The target was 30S ribosomal protein S16 from Croceibacter: MRNLLLLFSTLLLASSCSETIETNTPALQGEVDNVFFRAVTSNATINTDGSVTISGETALETIEVTAESLEVGTYLFGSDSNSEANFTTFDDAFYTTDNSGNGKIVISNIEEGKITATFNFNARRPGINDTLNFQEGIIYEVPITNAVPGDGGQNNDQFTALVDGANYTAVTTQTNVAGNTLFIIANNQQNFVINLSFPLDTATGDFEITEGGDYRASYAISGGSENAISGMITITTNDNAAGTASGSFQFETTSGIMVTNGNFTITY

The starting design was a 76-residue minibinder: MSSSEKLDKIIKSLELQKKALEFIQENILKDLMAKSKAAGDEEEYEKQKEVFDQFEEQFENLKEIIKNLKEKKASS

Co-folded model of the target and the binder:
């Protein structure tokens, strides 16, 4: 009886999966030798020494900017600095401010687990008289992810829901592929983590969430964690070659927390 | 919001991520690994074990990060 009602609810919710206007898109951009650069993916990682590295990639290029502290302030680059910027070009040339470079990063905001800053630098190739200039650097609301090595999570990932009727929007997602099981771990960088798991090769369709089955959900809060006892996951896309999945979900736990109107588009 | 309050939110979020990963490891990954072992699917078990070990590495990293952020907060 409950499963039939959840199936009807899932069908109704599927029509509300709209990816219209979202507030603030993360950005890492600027001008590399006067040519526009904008990262396709970006994230920030707190290092174990307390520094923070903001990274961005295109298909061919990589930028990394490290501030020695996770605080609002100005951090200078240079050979004698604990802060640095590195750029790898499409032909694998590596430029670093640690090789007699200069510049700075100015962190202006760290809110809701996101970093906003400006930066600029001159970096050099080790052993070669070759300089790269990065100007008008902008880091805008780039999330702090601290992802597990080797697994996914990207700027275009989306994960939303209602938790007991209140809006939930993930700031970060972490994905892990454990053999034939995909894990999605969403964190709103405040007070609530949601996770889903389902077979890596799950086809398009509707699948019942159970506590010990192949389709599972759970949440974590400061007071504890619980498995879902019932619910539904609807998979709308799952492309193992591209490493992308999208779908909707809803679930209920023993304590009576209701997660409804769940939607995700993630990379893995 | 003060620097201390911003740091508190980051610390709490990291602690919650760690708690969530611990729950997944203890309540989902261990169950999956036990099922794979019982089925004699050694390849699946080893792939699941890799993620289990990645989570433990992440726990160690998160512990150190949280410790250092708490120390920074206390000294500011």
């Amino acid at each position: 009886m409950r499963n039939l009602l959840l199936l009807f609810s899932t069908l109704l919710l599927a029509s509300s999966c709209s990816e219209t206007i979202e507030t603030n898109t993360p950005a890492l951009q600027g001008e590399v030798d006067n040519v526009f650069f904008r990262a396709v993916t970006s994230n920030a990682t707190i290092n174990t020494d307390g520094s923070v590295t903001i990274s961005g990639e295109t298909a061919l290029e990589t930028i990394e900017v490290t501030a020695e502290s996770l605080e609002v302030g100005t951090y200078l680059f240079g050979s004698d600095s604990n802060s640095e910027a590195n750029f790898t070009t499409f032909d694998d040339a590596f430029y670093t401010t640690d090789n007699s470079g200069n510049g700075k990063i100015v962190i202006s905001n760290i809110e809701e687990g996101k970093i906003t800053a400006t930066f600029n630098f001159n970096a050099r190739r080790p052993g070669i008289n070759d300089t790269l200039n990065f100007q008008e650097g902008i880091i805008y609301e780039v999330p702090i992810t601290n992802a597990v090595p080797g697994d996914g999570g990207q700027n275009n990932d989306q994960f939303t829901a209602l938790v007991d009727g209140a809006n939930y929007t993930a700031v970060t997602t972490q994905t892990n592929v454990a053999g034939n099981t995909l894990f999605i771990i969403a964190n709103n960088q405040q007070n609530f983590v949601i996770n889903l798991s389902f077979p890596l090769d799950t086809a398009t369709g509707d699948f019942e969430i159970t506590e010990g089955g192949d389709y599972r959900a759970s949440y974590a809060i400061s007071g504890g964690s619980e498995n879902a006892i019932s619910g539904m996951i609807t998979i709308t896309t799952n492309d193992n070659a591209a490493g992308t999945a999208s779908g909707s979900f809803q679930f209920e736990t023993t304590s009576g927390i209701m997660v409804t109107n769940g939607n995700f588009t993630i990379t893995y | 919001m003060s620097s201390s309050e911003k740091l508190d939110k980051i610390i709490k979020s990291l602690e919650l991520q760690k708690k969530a990963l611990e729950f997944i490891q203890e309540n989902i990954l261990k169950d999956l690994m036990a099922k794979s072992k019982a089925a004699g699917d050694e390849e699946e078990y080893e792939k699941q074990k890799e993620v289990f070990d990645q989570f433990e590495e992440q726990f160690e990293n998160l512990k150190e990060i949280i410790k250092n952020l708490k120390e920074k907060k206390a000294s500011s």

The binder laid two helices across the target's strands and loops. Its first helix covered a hydrophobic patch at target Phe183, Ile185 and Val193, while its second ran past target Ala178, Asn176 and Val148. Every structure here, and every gain, loss or tie, was computed rather than measured. Each variant carried one substitution in the parent sequence, the best design up to that point.

## Glutamine 48 to histidine

Binder Gln48, in the second helix, rested on target Ala178. Computed against the parent sequence, histidine was strongly negative for binding. It hydrogen-bonded to target Thr181 and the Ala178 backbone, but binder Ser13 and Gln17 lost their bonds to target Asn187, and Gln17 also let go of Gln174. Fitting the ring may have shifted the whole binder.

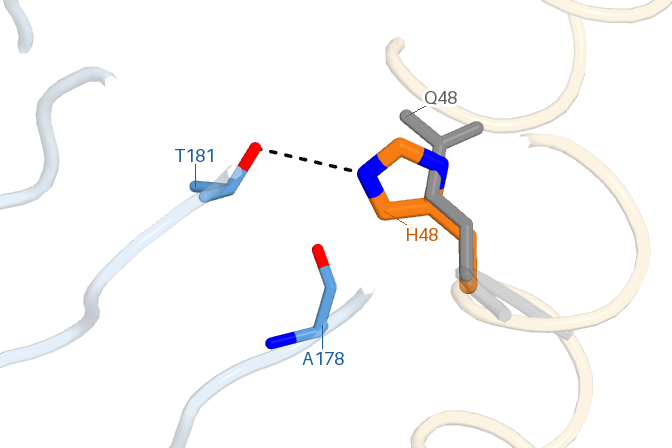
Glutamine 48 to histidine beside target Ala178 and Thr181, with the old side chain gray, the new one orange and the target blue. Throughout, dashed lines are the polar contacts of just the one model drawn; only those that persist from model to model count as bonds in the text.

## Lysine 35 to arginine

Binder Lys35, in the first helix, hydrogen-bonded to the backbone of target Gly212, near the similarly charged Arg216. With arginine, predicted binding held steady. The bond survived and a salt bridge to target Asp214 formed, though the repulsion from Arg216 presumably remained.

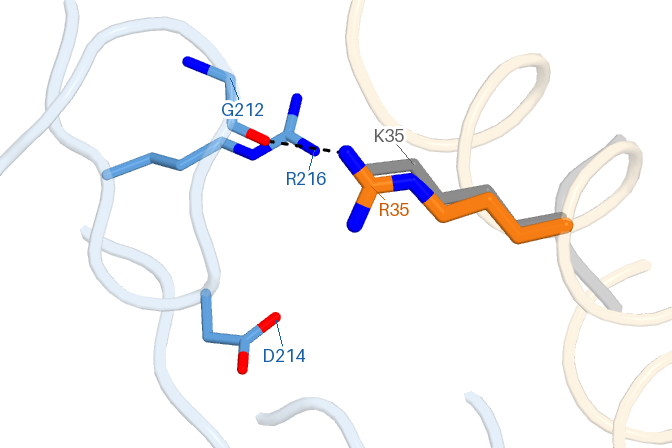
Lysine 35 to arginine, with target Gly212, Asp214 and Arg216.

## Glutamine 58 to asparagine

In the second helix, binder Gln58 touched target Val148 and hydrogen-bonded to Gln174. After the substitution, affinity was expected to stay put. The shorter amide kept Val148 and bonded to the target's Asn146 backbone instead, apparently an even trade.

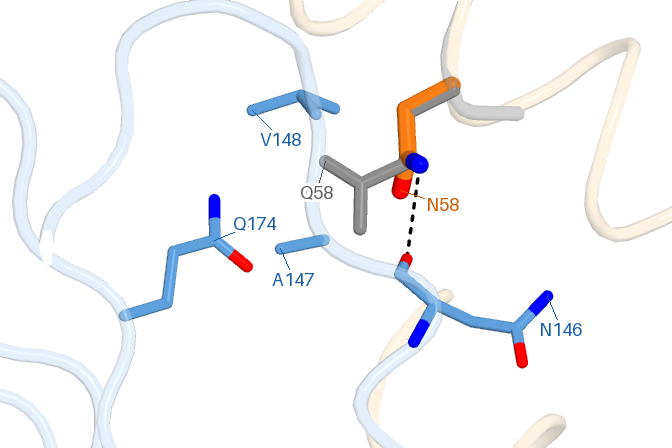
Glutamine 58 to asparagine, with target Asn146, Val148 and Gln174.

## Glutamine 54 to tyrosine

A turn earlier, binder Gln54 only grazed target Val148, Pro149 and Asn176. Tyrosine left the modelled binder no more or less sticky. It too merely skimmed the surface, suggesting that the ring had found nowhere to settle.

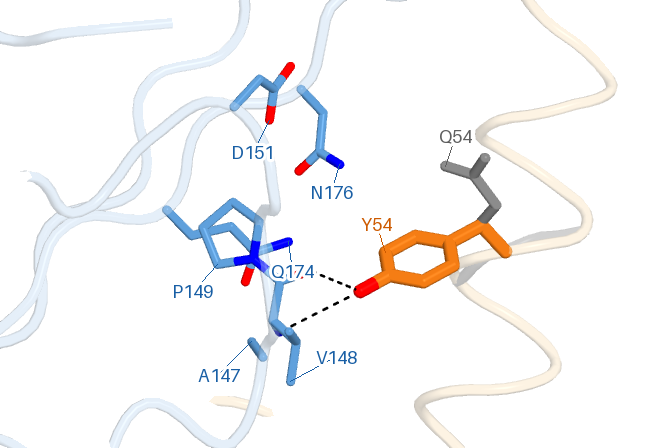
Glutamine 54 to tyrosine, near target Val148, Pro149, Gln174 and Asn176.

## Phenylalanine 55 to tyrosine

Next door, binder Phe55 lay against target Asn176. The computed effect of tyrosine was positive for binding, and this variant became the parent sequence. Tyr55 leaned on target Val148 and hydrogen-bonded to Asn176, so its hydroxyl probably suited this partly polar surface. Other contacts shifted too, including a new salt bridge from binder Lys9 to target Glu112.

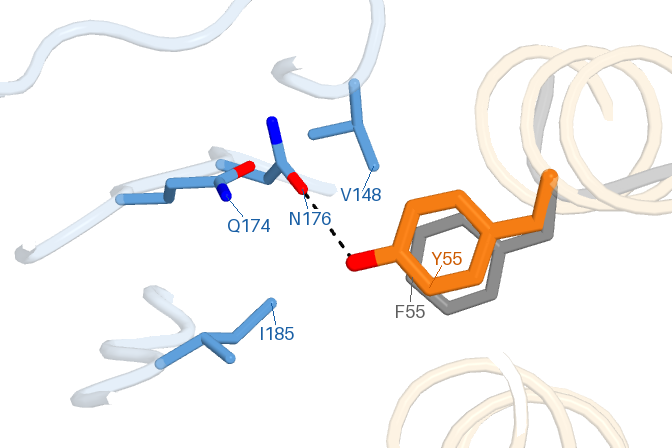
Phenylalanine 55 to tyrosine, with target Val148, Gln174, Asn176 and Ile185.

## Lysine 47 to glycine

Binder Lys47, in the second helix, rested on a target loop at Gly179. With glycine, predicted binding was unchanged. Contact with the loop nearly vanished, implying that the lysine had contributed little.

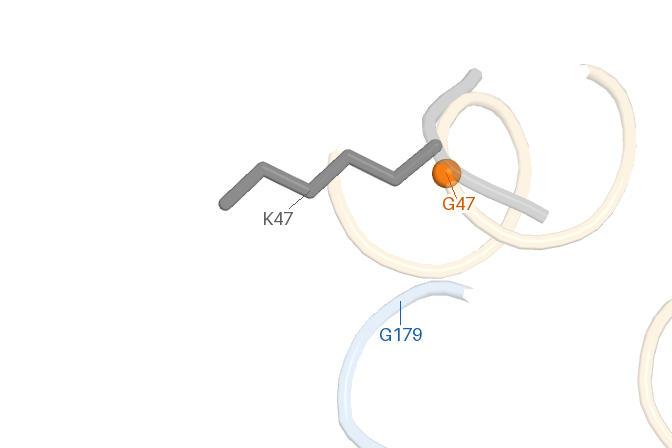
Lysine 47 to glycine, opposite target Gly179.

## Leucine 7 to tyrosine

Early in the first helix, binder Leu7 just brushed target Leu70. Affinity was expected to remain about level with tyrosine. It hydrogen-bonded to target Glu71, while binder Lys6 switched its salt bridge from target Glu111 to Glu71, which looked more like rearrangement than gain.

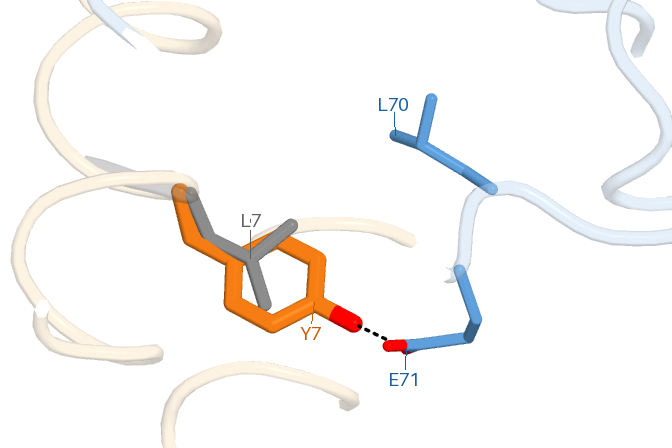
Leucine 7 to tyrosine, with target Leu70 and Glu71.

## Lysine 47 to arginine

Binder Lys47, still lying against target Gly179, was now lengthened. Arginine made the modelled binder neither more nor less sticky. It touched the same residue and found no new partner. As with glycine, the side chain here seemed to matter little.

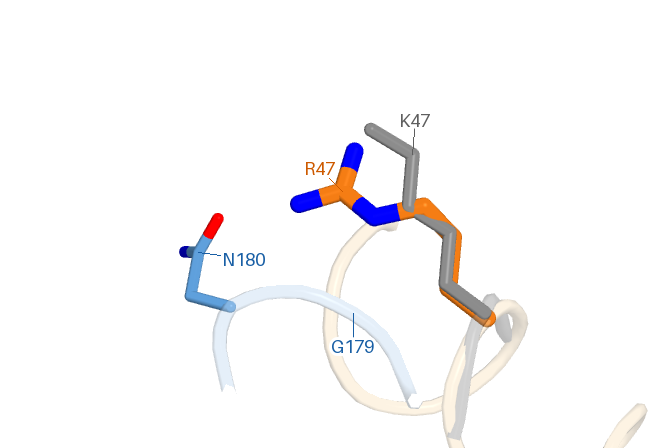
Lysine 47 to arginine, with target Gly179 and Asn180.

## Lysine 6 to arginine

In the first helix, binder Lys6 formed a salt bridge with target Glu111. Arginine was computed to be flat for binding. It gave up the bridge to nestle against target Ile110 and hydrogen-bond to its backbone, which may have compensated.

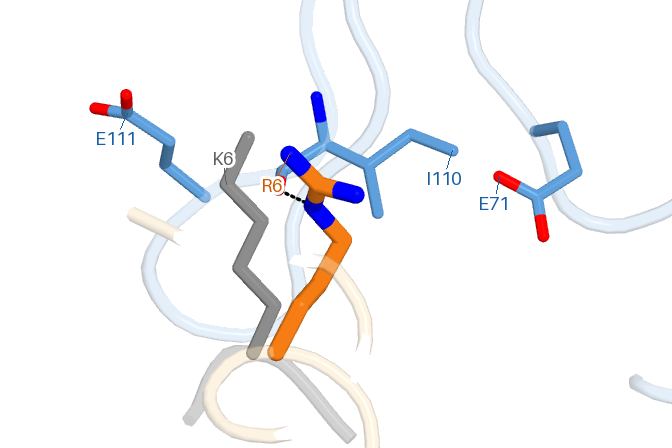
Lysine 6 to arginine, with target Glu71, Ile110 and Glu111.

## Aspartate 31 to glutamate

Further along that helix, binder Asp31 paired with target Arg216. With glutamate, predicted binding stayed level. The salt bridge persisted, so either acid could apparently reach the flexible arginine. Binder Lys35 no longer sat near Arg216, without evident benefit.

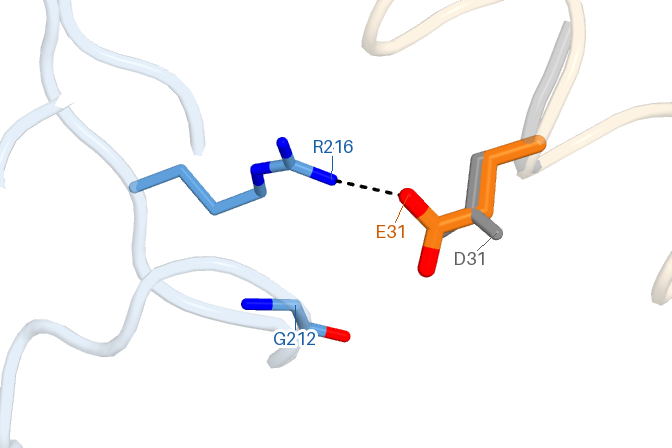
Aspartate 31 to glutamate, with target Gly212 and Arg216.

## Leucine 14 to isoleucine

Binder Leu14, in the first helix, lay against target Asn146. Little change in affinity was expected from the substitution. Isoleucine lost that contact and only grazed target Ile46, suggesting that the leucine's contact had been dispensable.

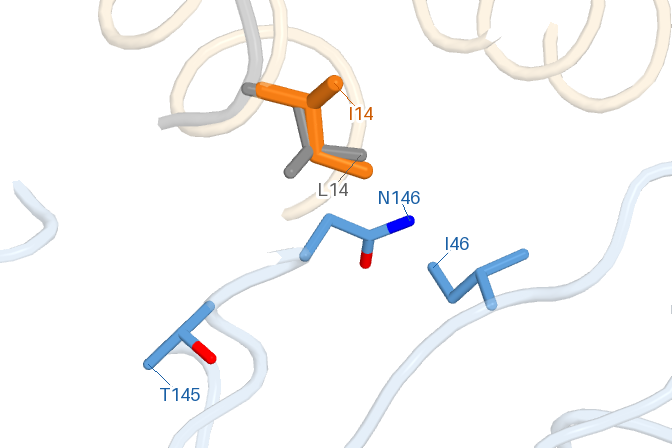
Leucine 14 to isoleucine, with target Ile46, Thr145 and Asn146.

## Leucine 16 to alanine

In the same helix, binder Leu16 touched target Asn191 and Ile221. Alanine rendered the modelled binder stickier, and this variant became the parent sequence. Ala16 kept Ile221, and binder Glu15 came to rest on target Ser222. The smaller side chain may have let the helix settle against that loop, though the contacts alone did not establish this.

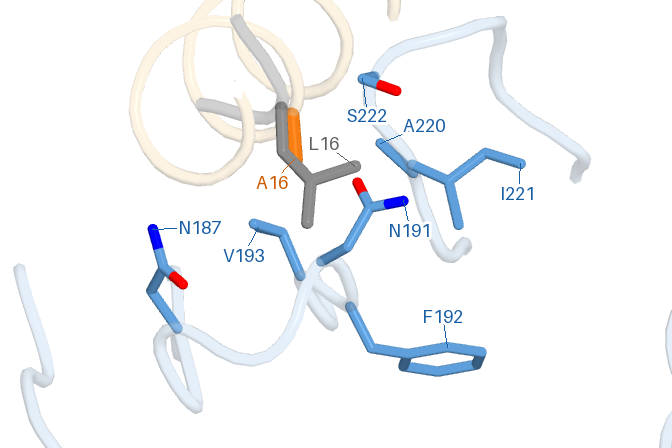
Leucine 16 to alanine, among target Asn191, Val193, Ile221 and Ser222.

## Tyrosine 55 to proline

Binder Tyr55 lay on target Val148 and Asn176, hydrogen-bonding to the latter. The computed effect of proline was strongly negative for binding. Pro55 made no lasting target contact, and binder Ser13 lost its bond to target Asn187. Proline both removed the ring and, lacking a backbone amide hydrogen, probably disturbed the helix; either could have hurt.

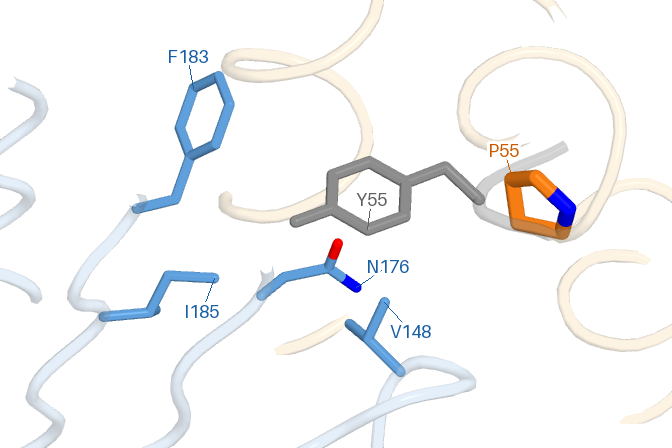
Tyrosine 55 to proline, with target Val148, Asn176, Phe183 and Ile185.

## Isoleucine 24 to leucine

Midway along the first helix, binder Ile24 sat on target Phe183, Ile185 and Asn195. With leucine, predicted binding held steady. The same partners remained, so this largely greasy patch seemed to accept either shape.

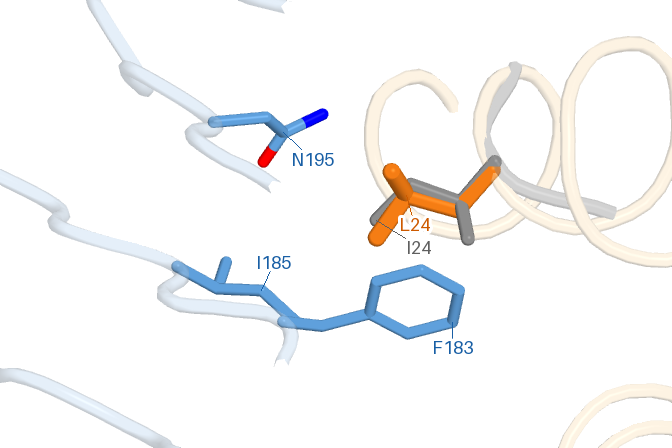
Isoleucine 24 to leucine, over target Phe183, Ile185 and Asn195.

## Lysine 19 to histidine

Binder Lys19, also in the first helix, touched target Gly224. Affinity was expected to stay about the same with histidine. It kept Gly224 and hydrogen-bonded to the target's Ser222 backbone. Losses elsewhere, including binder Gln17's bond to target Gln174, may have offset that gain.

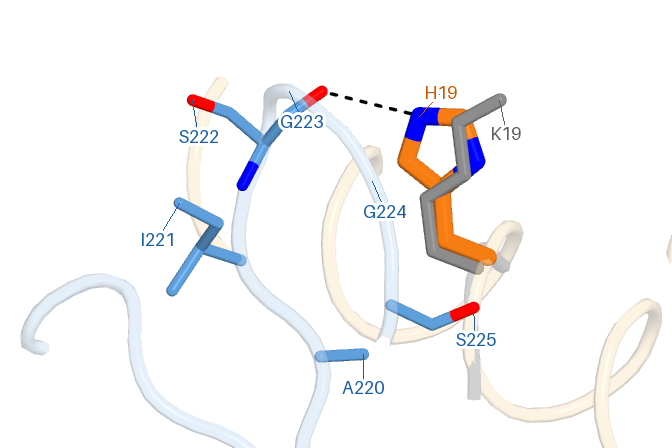
Lysine 19 to histidine, beside target Ser222, Gly223 and Gly224.

## Glutamine 17 to arginine

From the first helix, binder Gln17 hydrogen-bonded to target Gln174 and the backbones of Thr145 and Asn146. Arginine made the modelled binder less sticky. It kept those bonds and added a salt bridge to target Asp151, but binder Ser13 lost target Asn187, and binder Ile10 and Lys12 lost packing contacts. The longer side chain may have nudged the helix out of place.

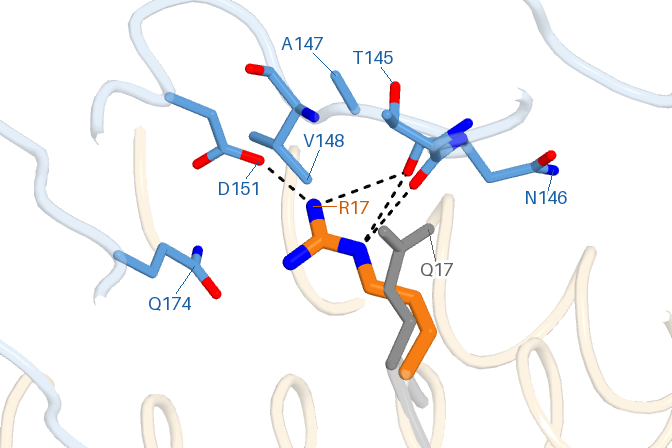
Glutamine 17 to arginine, with the old binder laid onto the new pose, near target Thr145, Asn146, Asp151 and Gln174.

The best design carried two substitutions, phenylalanine 55 to tyrosine and leucine 16 to alanine. It was predicted to bind far better than the start, with a confidently modelled interface.

Its sequence was: MSSSEKLDKIIKSLEAQKKALEFIQENILKDLMAKSKAAGDEEEYEKQKEVFDQYEEQFENLKEIIKNLKEKKASS

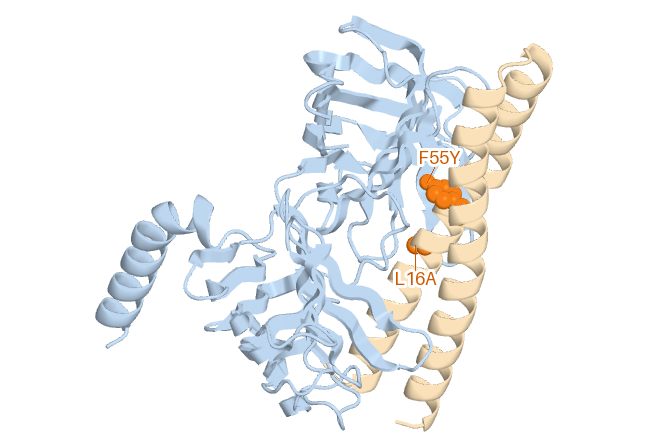
The whole final complex, with the target pale blue, the binder pale orange and the side chains that differ from the start as orange spheres.

So what did this target want? The predictions favored tyrosine at binder position 55, offering a ring to target Val148 and a hydrogen bond to Asn176, and a small residue at position 16 against target Ile221. Binder Ala20, Ile24, Ile28 and Leu29 covered the hydrophobic patch, although only position 24 was varied, and leucine served equally well there. Binder Ser13 and Gln17 supplied neutral hydrogen-bonding groups, and either acid at position 31 matched target Arg216. Positions 6, 7, 14, 19, 35, 47, 54 and 58 tolerated what was tried.

The predictions argued against proline at 55, histidine at 48 and arginine at 17. All three lost the bond from binder Ser13 to target Asn187, possibly a sign of a displaced helix, and the latter two fared worse despite gaining polar contacts. The models favored side chains that fitted their own spot while leaving the rest of the interface seated.